The starting design is a 66-residue minibinder against a Nudix hydrolase domain-containing protein from Pseudoalteromonas.

Target: MNLEHVISRFSLSASDQAPALGQGQESAVLVPLLEVDGQASVLLCKRSAQLRNHPSQLCFPGGKVELQDKSVITTALRESQEEIALDPLQVNPVGILPLHTTLTGFRITPVLATLAQSATWQTHSDEVEQVFTLSLSLLAQQEVWQPVQTRLRGKTVTFNALMTEHGLLWGATAKIVQQLLARVA

Starting binder: RPIIIELDLFGITEDMLLKLLKLFDYSADFDGDFFDDAGDDPDSLYYYYNLFHKALTAAIKEDKKQ

Structure prediction before any mutation:
Amino acid sequence: MNLEHVISRFSLSASDQAPALGQGQESAVLVPLLEVDGQASVLLCKRSAQLRNHPSQLCFPGGKVELQDKSVITTALRESQEEIALDPLQVNPVGILPLHTTLTGFRITPVLATLAQSATWQTHSDEVEQVFTLSLSLLAQQEVWQPVQTRLRGKTVTFNALMTEHGLLWGATAKIVQQLLARVA
Amino acid sequence: RPIIIELDLFGITEDMLLKLLKLFDYSADFDGDFFDDAGDDPDSLYYYYNLFHKALTAAIKEDKKQ
């Protein structure tokens, strides 16, 4: 699927509502879309192996809302510039994906955006080890996702995970990817 | 066929277990704090999340060798 198709399908689906800022603990991630060899692709980060929390896990660029941020879009752009040197002027926000709320009250707003053809990125902070792309065509293939069943004190939980060449895609990052794919199907 | 993972989480509290179960159910998120460095504290949910991530990664890699 190409990028134009993805954006067209996203625009035709139901809209999500942006959260009001200033209430509770807010954060945002950028979900950057670009075209790689004619294929719609998403830009992802790999966290440094030296971090104690979530080392080497795959994530979108992002972070906590700060006092100067005017919106979750501002947060996502600011954190992406700090972490991967992505110029905010090369990023075109398109909309948001479903809000994720943690049990401690943190809210994660995924901001969907396209990158200009001239956009560049690179590792820019000690917290990001790699920046890479995955095609949405790969991520849409059901057979690449490995079903996992886990048992925790007599309860069984199932979910899907995908091993990429850059590491394991699972958890909230995988859920955001799956929600994007469902929205543009 | 699913890969089956069973972890012994002796140190986990009931509150942490409930939070961890919600995370696996795709309705639960990270504790909003993707870049916090708390994963080496056994009183933190992230400690158990990191154990699970390592076990899951190893299990999937071993399965792919077959």

The binder's N-terminal segment pairs backbone to backbone with the target strand from Q146 to R151. Helix 1 lies against target L103, L152 and V157, while helix 2 covers a hydrophobic patch formed by target F159, M163, L168 and W170. Every structure here, and every gain, loss or tie, is a computed estimate rather than a measurement.

Each design modifies the parent, the best binder so far. Edited residues always belong to the binder, and the residues they touch to the target.

## Design 1

Q: Binder F10 grazes target R153, F24 touches T150, L152, V157, F159 and W170, and Y26 and D29 lack steady contacts. What does F10->P/F24->I/Y26->K/D29->I do?

A: Predicted affinity increases, and this becomes the parent. I29 meets target V29 and I108, K26 reaches T102, I24 keeps only F159, and P10 has no steady partner. Replacing a charge beside hydrophobic residues may help at position 29, though no edit is isolated.

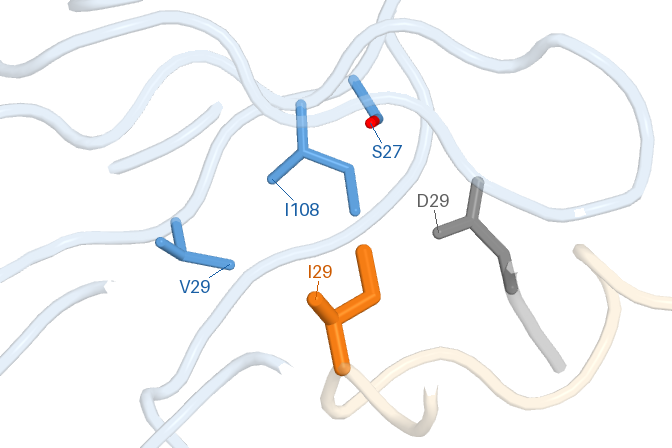
D29->I near target S27, V29 and I108, with the old side chain gray, the new one orange and target residues blue. Dashes in these pictures mark polar contacts in a single prediction; the discussion ignores those that don't recur across predictions.

## Design 2

Q: Binder R1 bonds to target Q146, I4 touches R151, D31 sits near E79 and bonds to K64's backbone, and F34 contacts K64 and F106. How does R1->K/I4->F/D31->F/F34->M fare?

A: The prediction is about level, so the parent stays. F31 nestles among target C45, R47, C59 and V128, while M34 only brushes T104. Gains and losses may cancel.

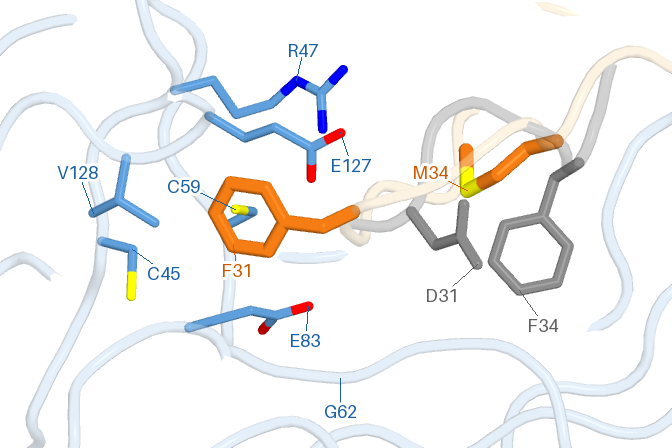
D31->F/F34->M with target C45, R47, C59 and V128.

## Design 3

Q: Binder I3 pairs with target P147 and Q149, K26 touches T102, and Y49 hydrogen-bonds to H54 and Q57. What follows from I3->A/K26->R/Y49->T?

A: The calculation disfavors it. The strand pairing slips, R26 only skims the target, and T49 loses both hydrogen bonds. The smaller side chains at 3 and 49 probably anchor less well.

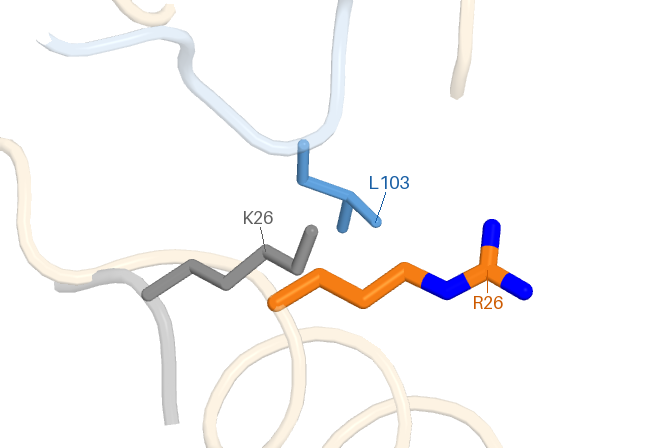
K26->R with target L103.

## Design 4

Q: Binder L20 grazes target L152, I24 touches F159, and H53 rests on W170. Where does L20->F/I24->L/H53->A land?

A: It roughly ties in the prediction and is not kept. The binder shifts, with F20 on target L152, L24 on V157 and A53 on W170. New contacts may offset losses such as binder D25's salt bridge to target K175.

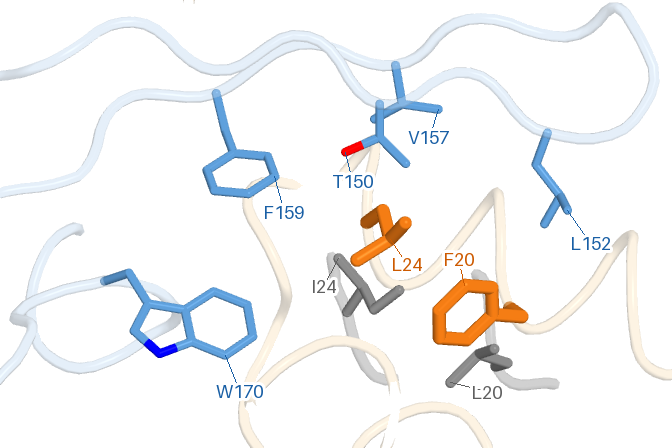
L20->F/I24->L with target L152, V157, F159 and W170.

## Design 5

Q: Binder I4 touches target R151, and L56 sits among V148, F159, L168 and W170. What about I4->V/L56->R?

A: It is computed to be strongly unfavorable, and no reliable binding arrangement emerges. The likeliest cause is arginine's charge entering a hydrophobic patch.

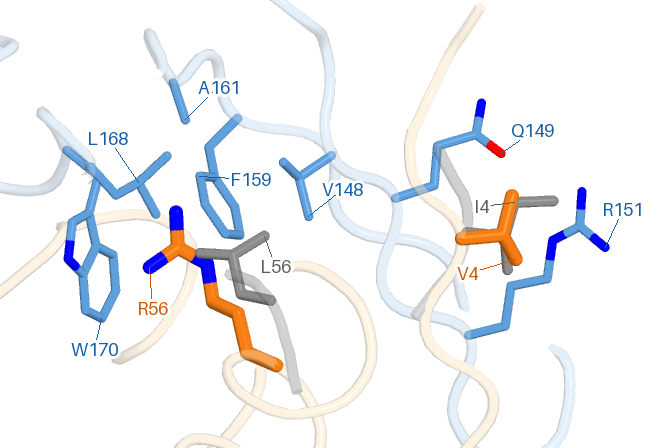
I4->V/L56->R with target V148, R151, F159, L168 and W170.

## Design 6

Q: Binder I5 pairs with target Q149 and R151, and K22 leans on L103. How does I5->M/K22->E compare?

A: It comes out ahead in the prediction, and both edits carry forward. M5 adds a backbone hydrogen bond to target T150. E22 bonds to T102, T104 and the backbone of L103 and T104, whose hydroxyls and amides plausibly suit a carboxylate. Either edit could contribute.

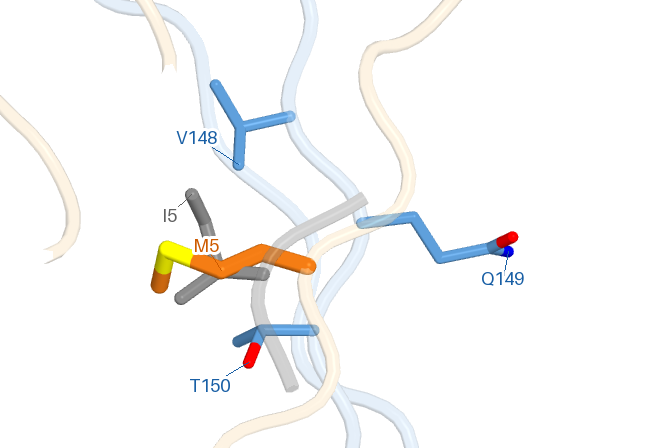
I5->M with target V148, Q149 and T150.

## Design 7

Q: Binder M5 pairs with the target strand, E22 bonds to T102 and T104, and F30 lies among C45, R47, C59 and V128. What does M5->T/E22->Q/F30->V bring?

A: Predicted affinity decreases. T5 loses the pairing and Q22 the hydrogen bonds, while V30 stays in place with less bulk. All three could share in the decline.

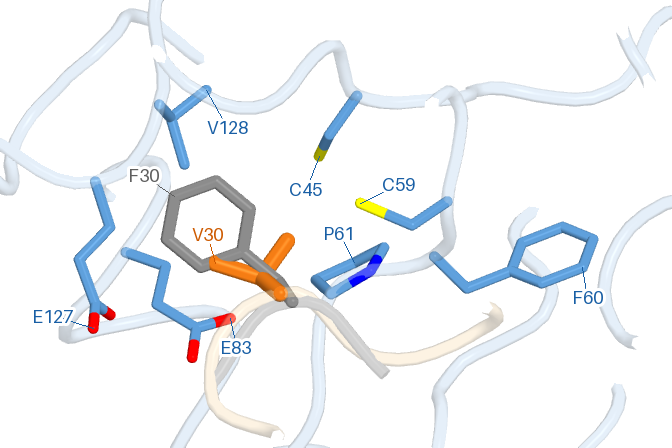
F30->V with target C45, C59, F60 and V128.

## Design 8

Q: Binder Y47 lacks steady contacts, I60 touches target M163 and L168, and D63 grazes Q146. What happens with Y47->R/I60->V/D63->F?

A: The calculation favors it, making it the parent. F63 rests against target Q146, V60 keeps both partners, and R47 remains unengaged. The ring's added contact may explain the gain, but is not tested alone.

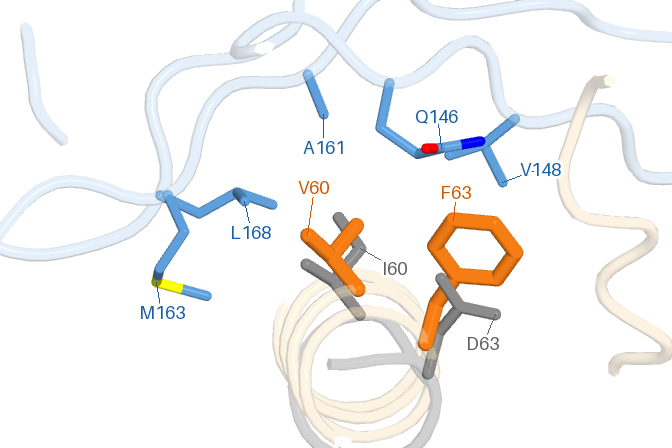
I60->V/D63->F with target Q146, M163 and L168.

## Design 9

Q: Binder P2 touches target P147, I12 bonds to R153, and A28 pairs with F60's backbone beside A172 and T173. How does P2->T/I12->L/A28->E do?

A: It comes out far behind in the prediction. The binder shifts, and E28 trades alanine's partners for target T102. Glutamate is probably too large and polar for the original site.

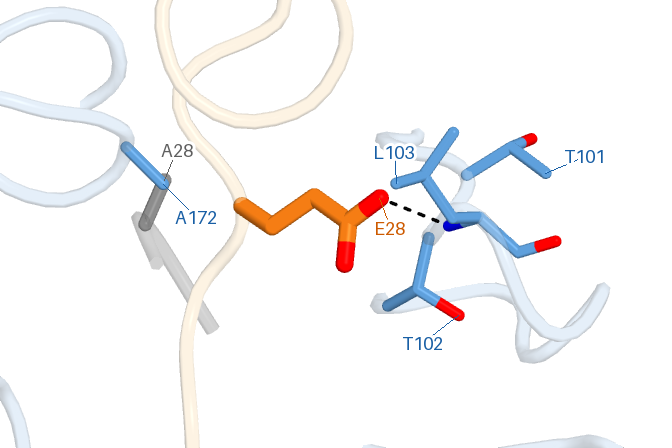
A28->E with target T101, T102, L103 and A172.

## Design 10

Q: Binder M5 touches target T150, A28 pairs with F60, and T57 brushes M163 and L168. What comes of M5->I/A28->E/T57->V?

A: Predicted affinity decreases sharply. I5 meets target V148 and V57 meets L168, but the binder moves and E28 ends up at T102 and L103. Losing the F60 backbone bond again looks costly.

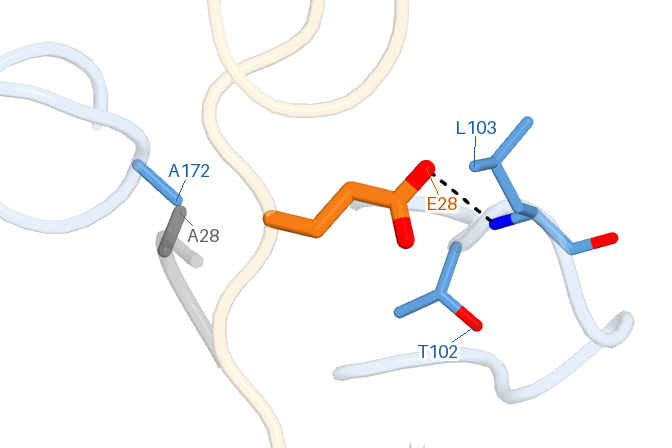
A28->E with target T102, L103 and A172.

## Design 11

Q: Binder I3 touches target Q146 and V148, A28 sits against A172 and T173, and G32 grazes N53. What is expected of I3->L/A28->E/G32->K?

A: It is heavily disfavored by the calculation. L3 keeps the strand pairing and K32 finds no steady partner, while the binder shifts and E28 moves to target T102. Poor fit at 28 is the likely common cause.

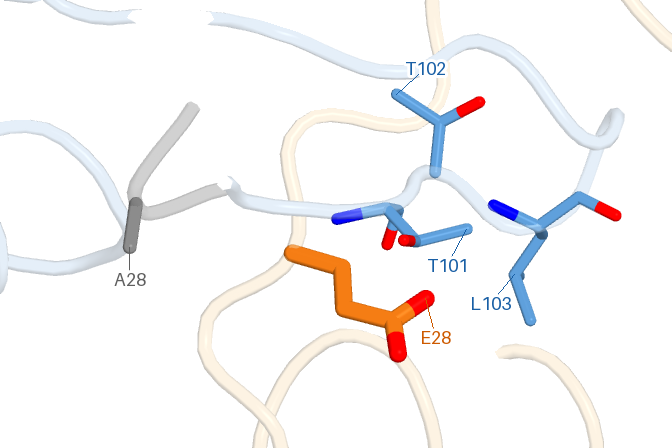
A28->E with target T101, T102 and L103.

## Design 12

Q: Binder I3 lies on target Q146 and V148, and F34 on K64 and F106. What does I3->L/F34->I yield?

A: Predicted affinity is essentially unchanged, and the parent stands. Both replacements keep those partners, and I34 adds target G63, suggesting some freedom among hydrophobic side chains here.

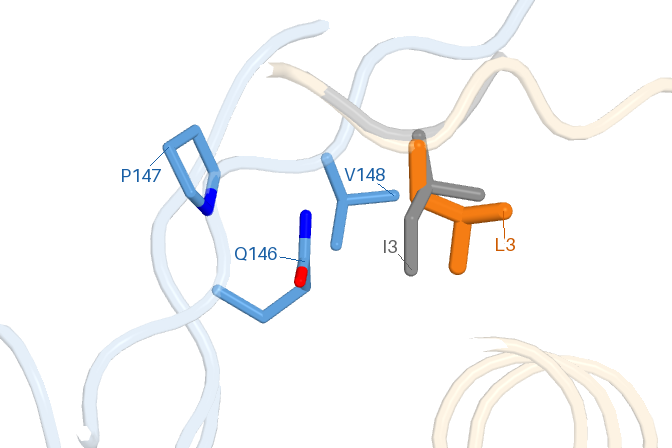
I3->L with target Q146, P147 and V148.

## Design 13

Q: Binder I12 bonds to target R153, and F52 touches T150, L152, F159 and W170. How does I12->L/F52->Y turn out?

A: The calculation finds little difference, so neither edit is kept. Those contacts persist, and Y52 adds a hydrogen bond to target T150, which may only repay the cost of taking its hydroxyl out of water.

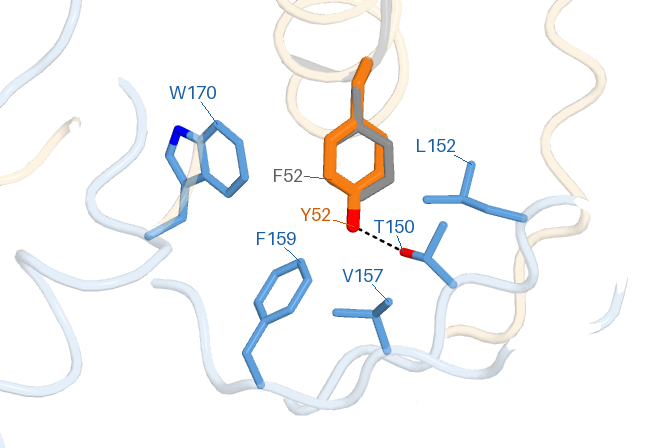
F52->Y with target T150, L152, F159 and W170.

## Design 14

Q: Binder I12 touches target R153, E14 grazes R153 and K155, and H53 contacts Q57 and bonds to W170. What about I12->L/E14->D/H53->Q?

A: It is computed to be neutral, leaving the parent in place. D14 forms a salt bridge with target R153, and Q53 bonds to W170 and P55's backbone. Competition from water may limit what these polar contacts add.

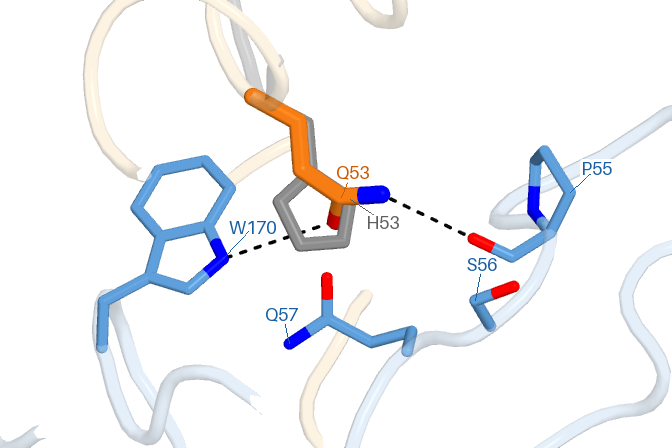
H53->Q with target P55, Q57 and W170.

## Design 15

Q: Binder M5 contacts target T150, I12 contacts R153, and A28 pairs with F60. Where does M5->I/I12->L/A28->E stand?

A: The prediction puts it far behind. E28 touches target C59 but loses the F60 bond, and I5 trades T150 for V148. Since I12->L appears in two neutral designs, suspicion falls on the other edits.

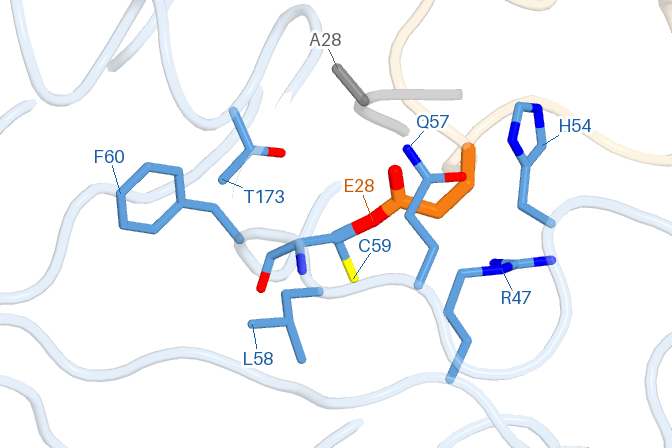
A28->E with target Q57, C59, F60 and T173.

## Design 16

Q: Binder I24 touches target F159 and W170, and K26 leans on F106. What results from I24->L/K26->R?

A: It is computed to be unfavorable. L24 loses target F159, and although R26 gains a hydrogen bond to T104, binder D25 loses its bond to target H100. The losses may outweigh the gain.

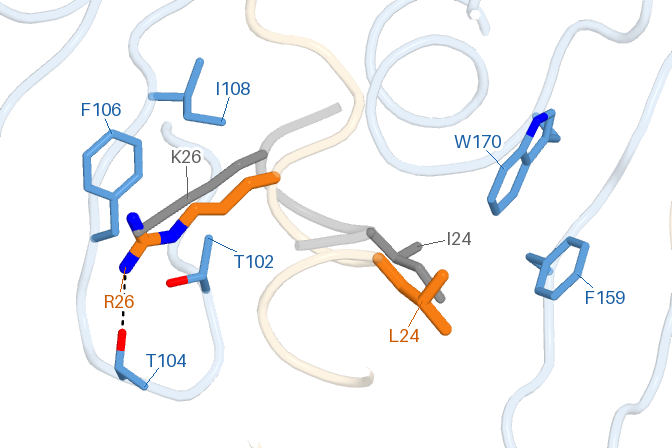
I24->L/K26->R with target T104, F106, F159 and W170.

## Design 17

Q: Binder M5 touches target T150, L17 touches L152 and R153, F30 occupies the pocket around C59, and L45 lacks steady contacts. How does M5->I/L17->V/F30->V/L45->V fare?

A: Predicted affinity decreases greatly. V30 keeps its backbone bonds but no longer presses against target R47 and E127, and I5 loses T150. Contacts at 17 and 45 are unchanged, so an underfilled pocket and altered strand packing are plausible causes.

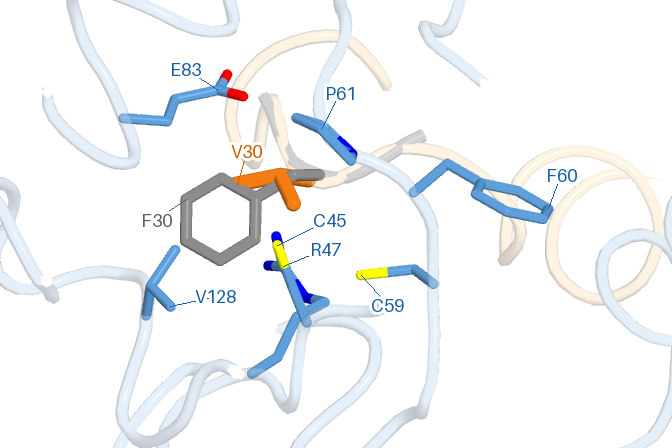
F30->V with target C45, R47, C59 and V128.

## What the target wants

The best overall is design 8, which comes out far ahead of the start in the prediction and has a confidently modelled interface. It carries I5->M/F10->P/K22->E/F24->I/Y26->K/D29->I/Y47->R/I60->V/D63->F.

Final binder: RPIIMELDLPGITEDMLLKLLELIDKSAIFDGDFFDDAGDDPDSLYRYYNLFHKALTAAVKEFKKQ

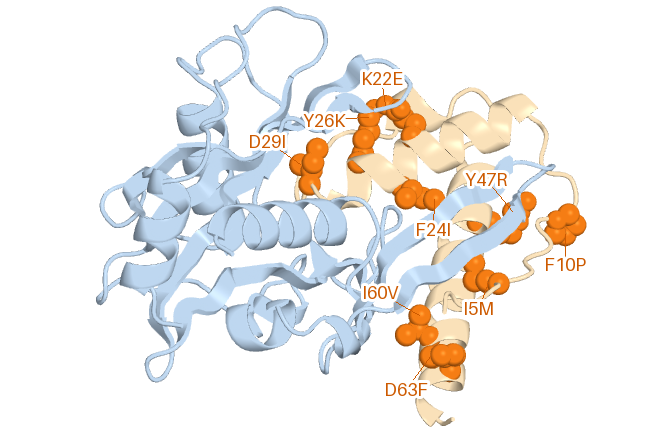
The final complex, with the target pale blue, the binder pale orange and side chains that differ from the start as orange spheres.

Because edits come in groups, individual preferences are inferred. The predictions favor a binder strand paired with target P147 and Q149, with isoleucine or leucine at binder position 3 and methionine at 5. They favor glutamate at 22 facing target T102 and T104, a small alanine at 28 beside F60, a hydrophobic residue at 29 against V29 and I108, and phenylalanine at 30 in the pocket around C59. On helix 2, they favor Y49 against target H54 and Q57, with an aromatic ring at 52, leucine at 56 and a nonpolar residue at 60 covering the hydrophobic patch. Binder F63 may add support at target Q146.

Binder positions 12, 34 and 53 appear more tolerant. The predictions argue against glutamate at 28, arginine at 26 or 56, threonine or isoleucine in place of M5, and smaller side chains at 3, 30 or 49. An extra hydrogen bond or salt bridge does not reliably raise predicted affinity.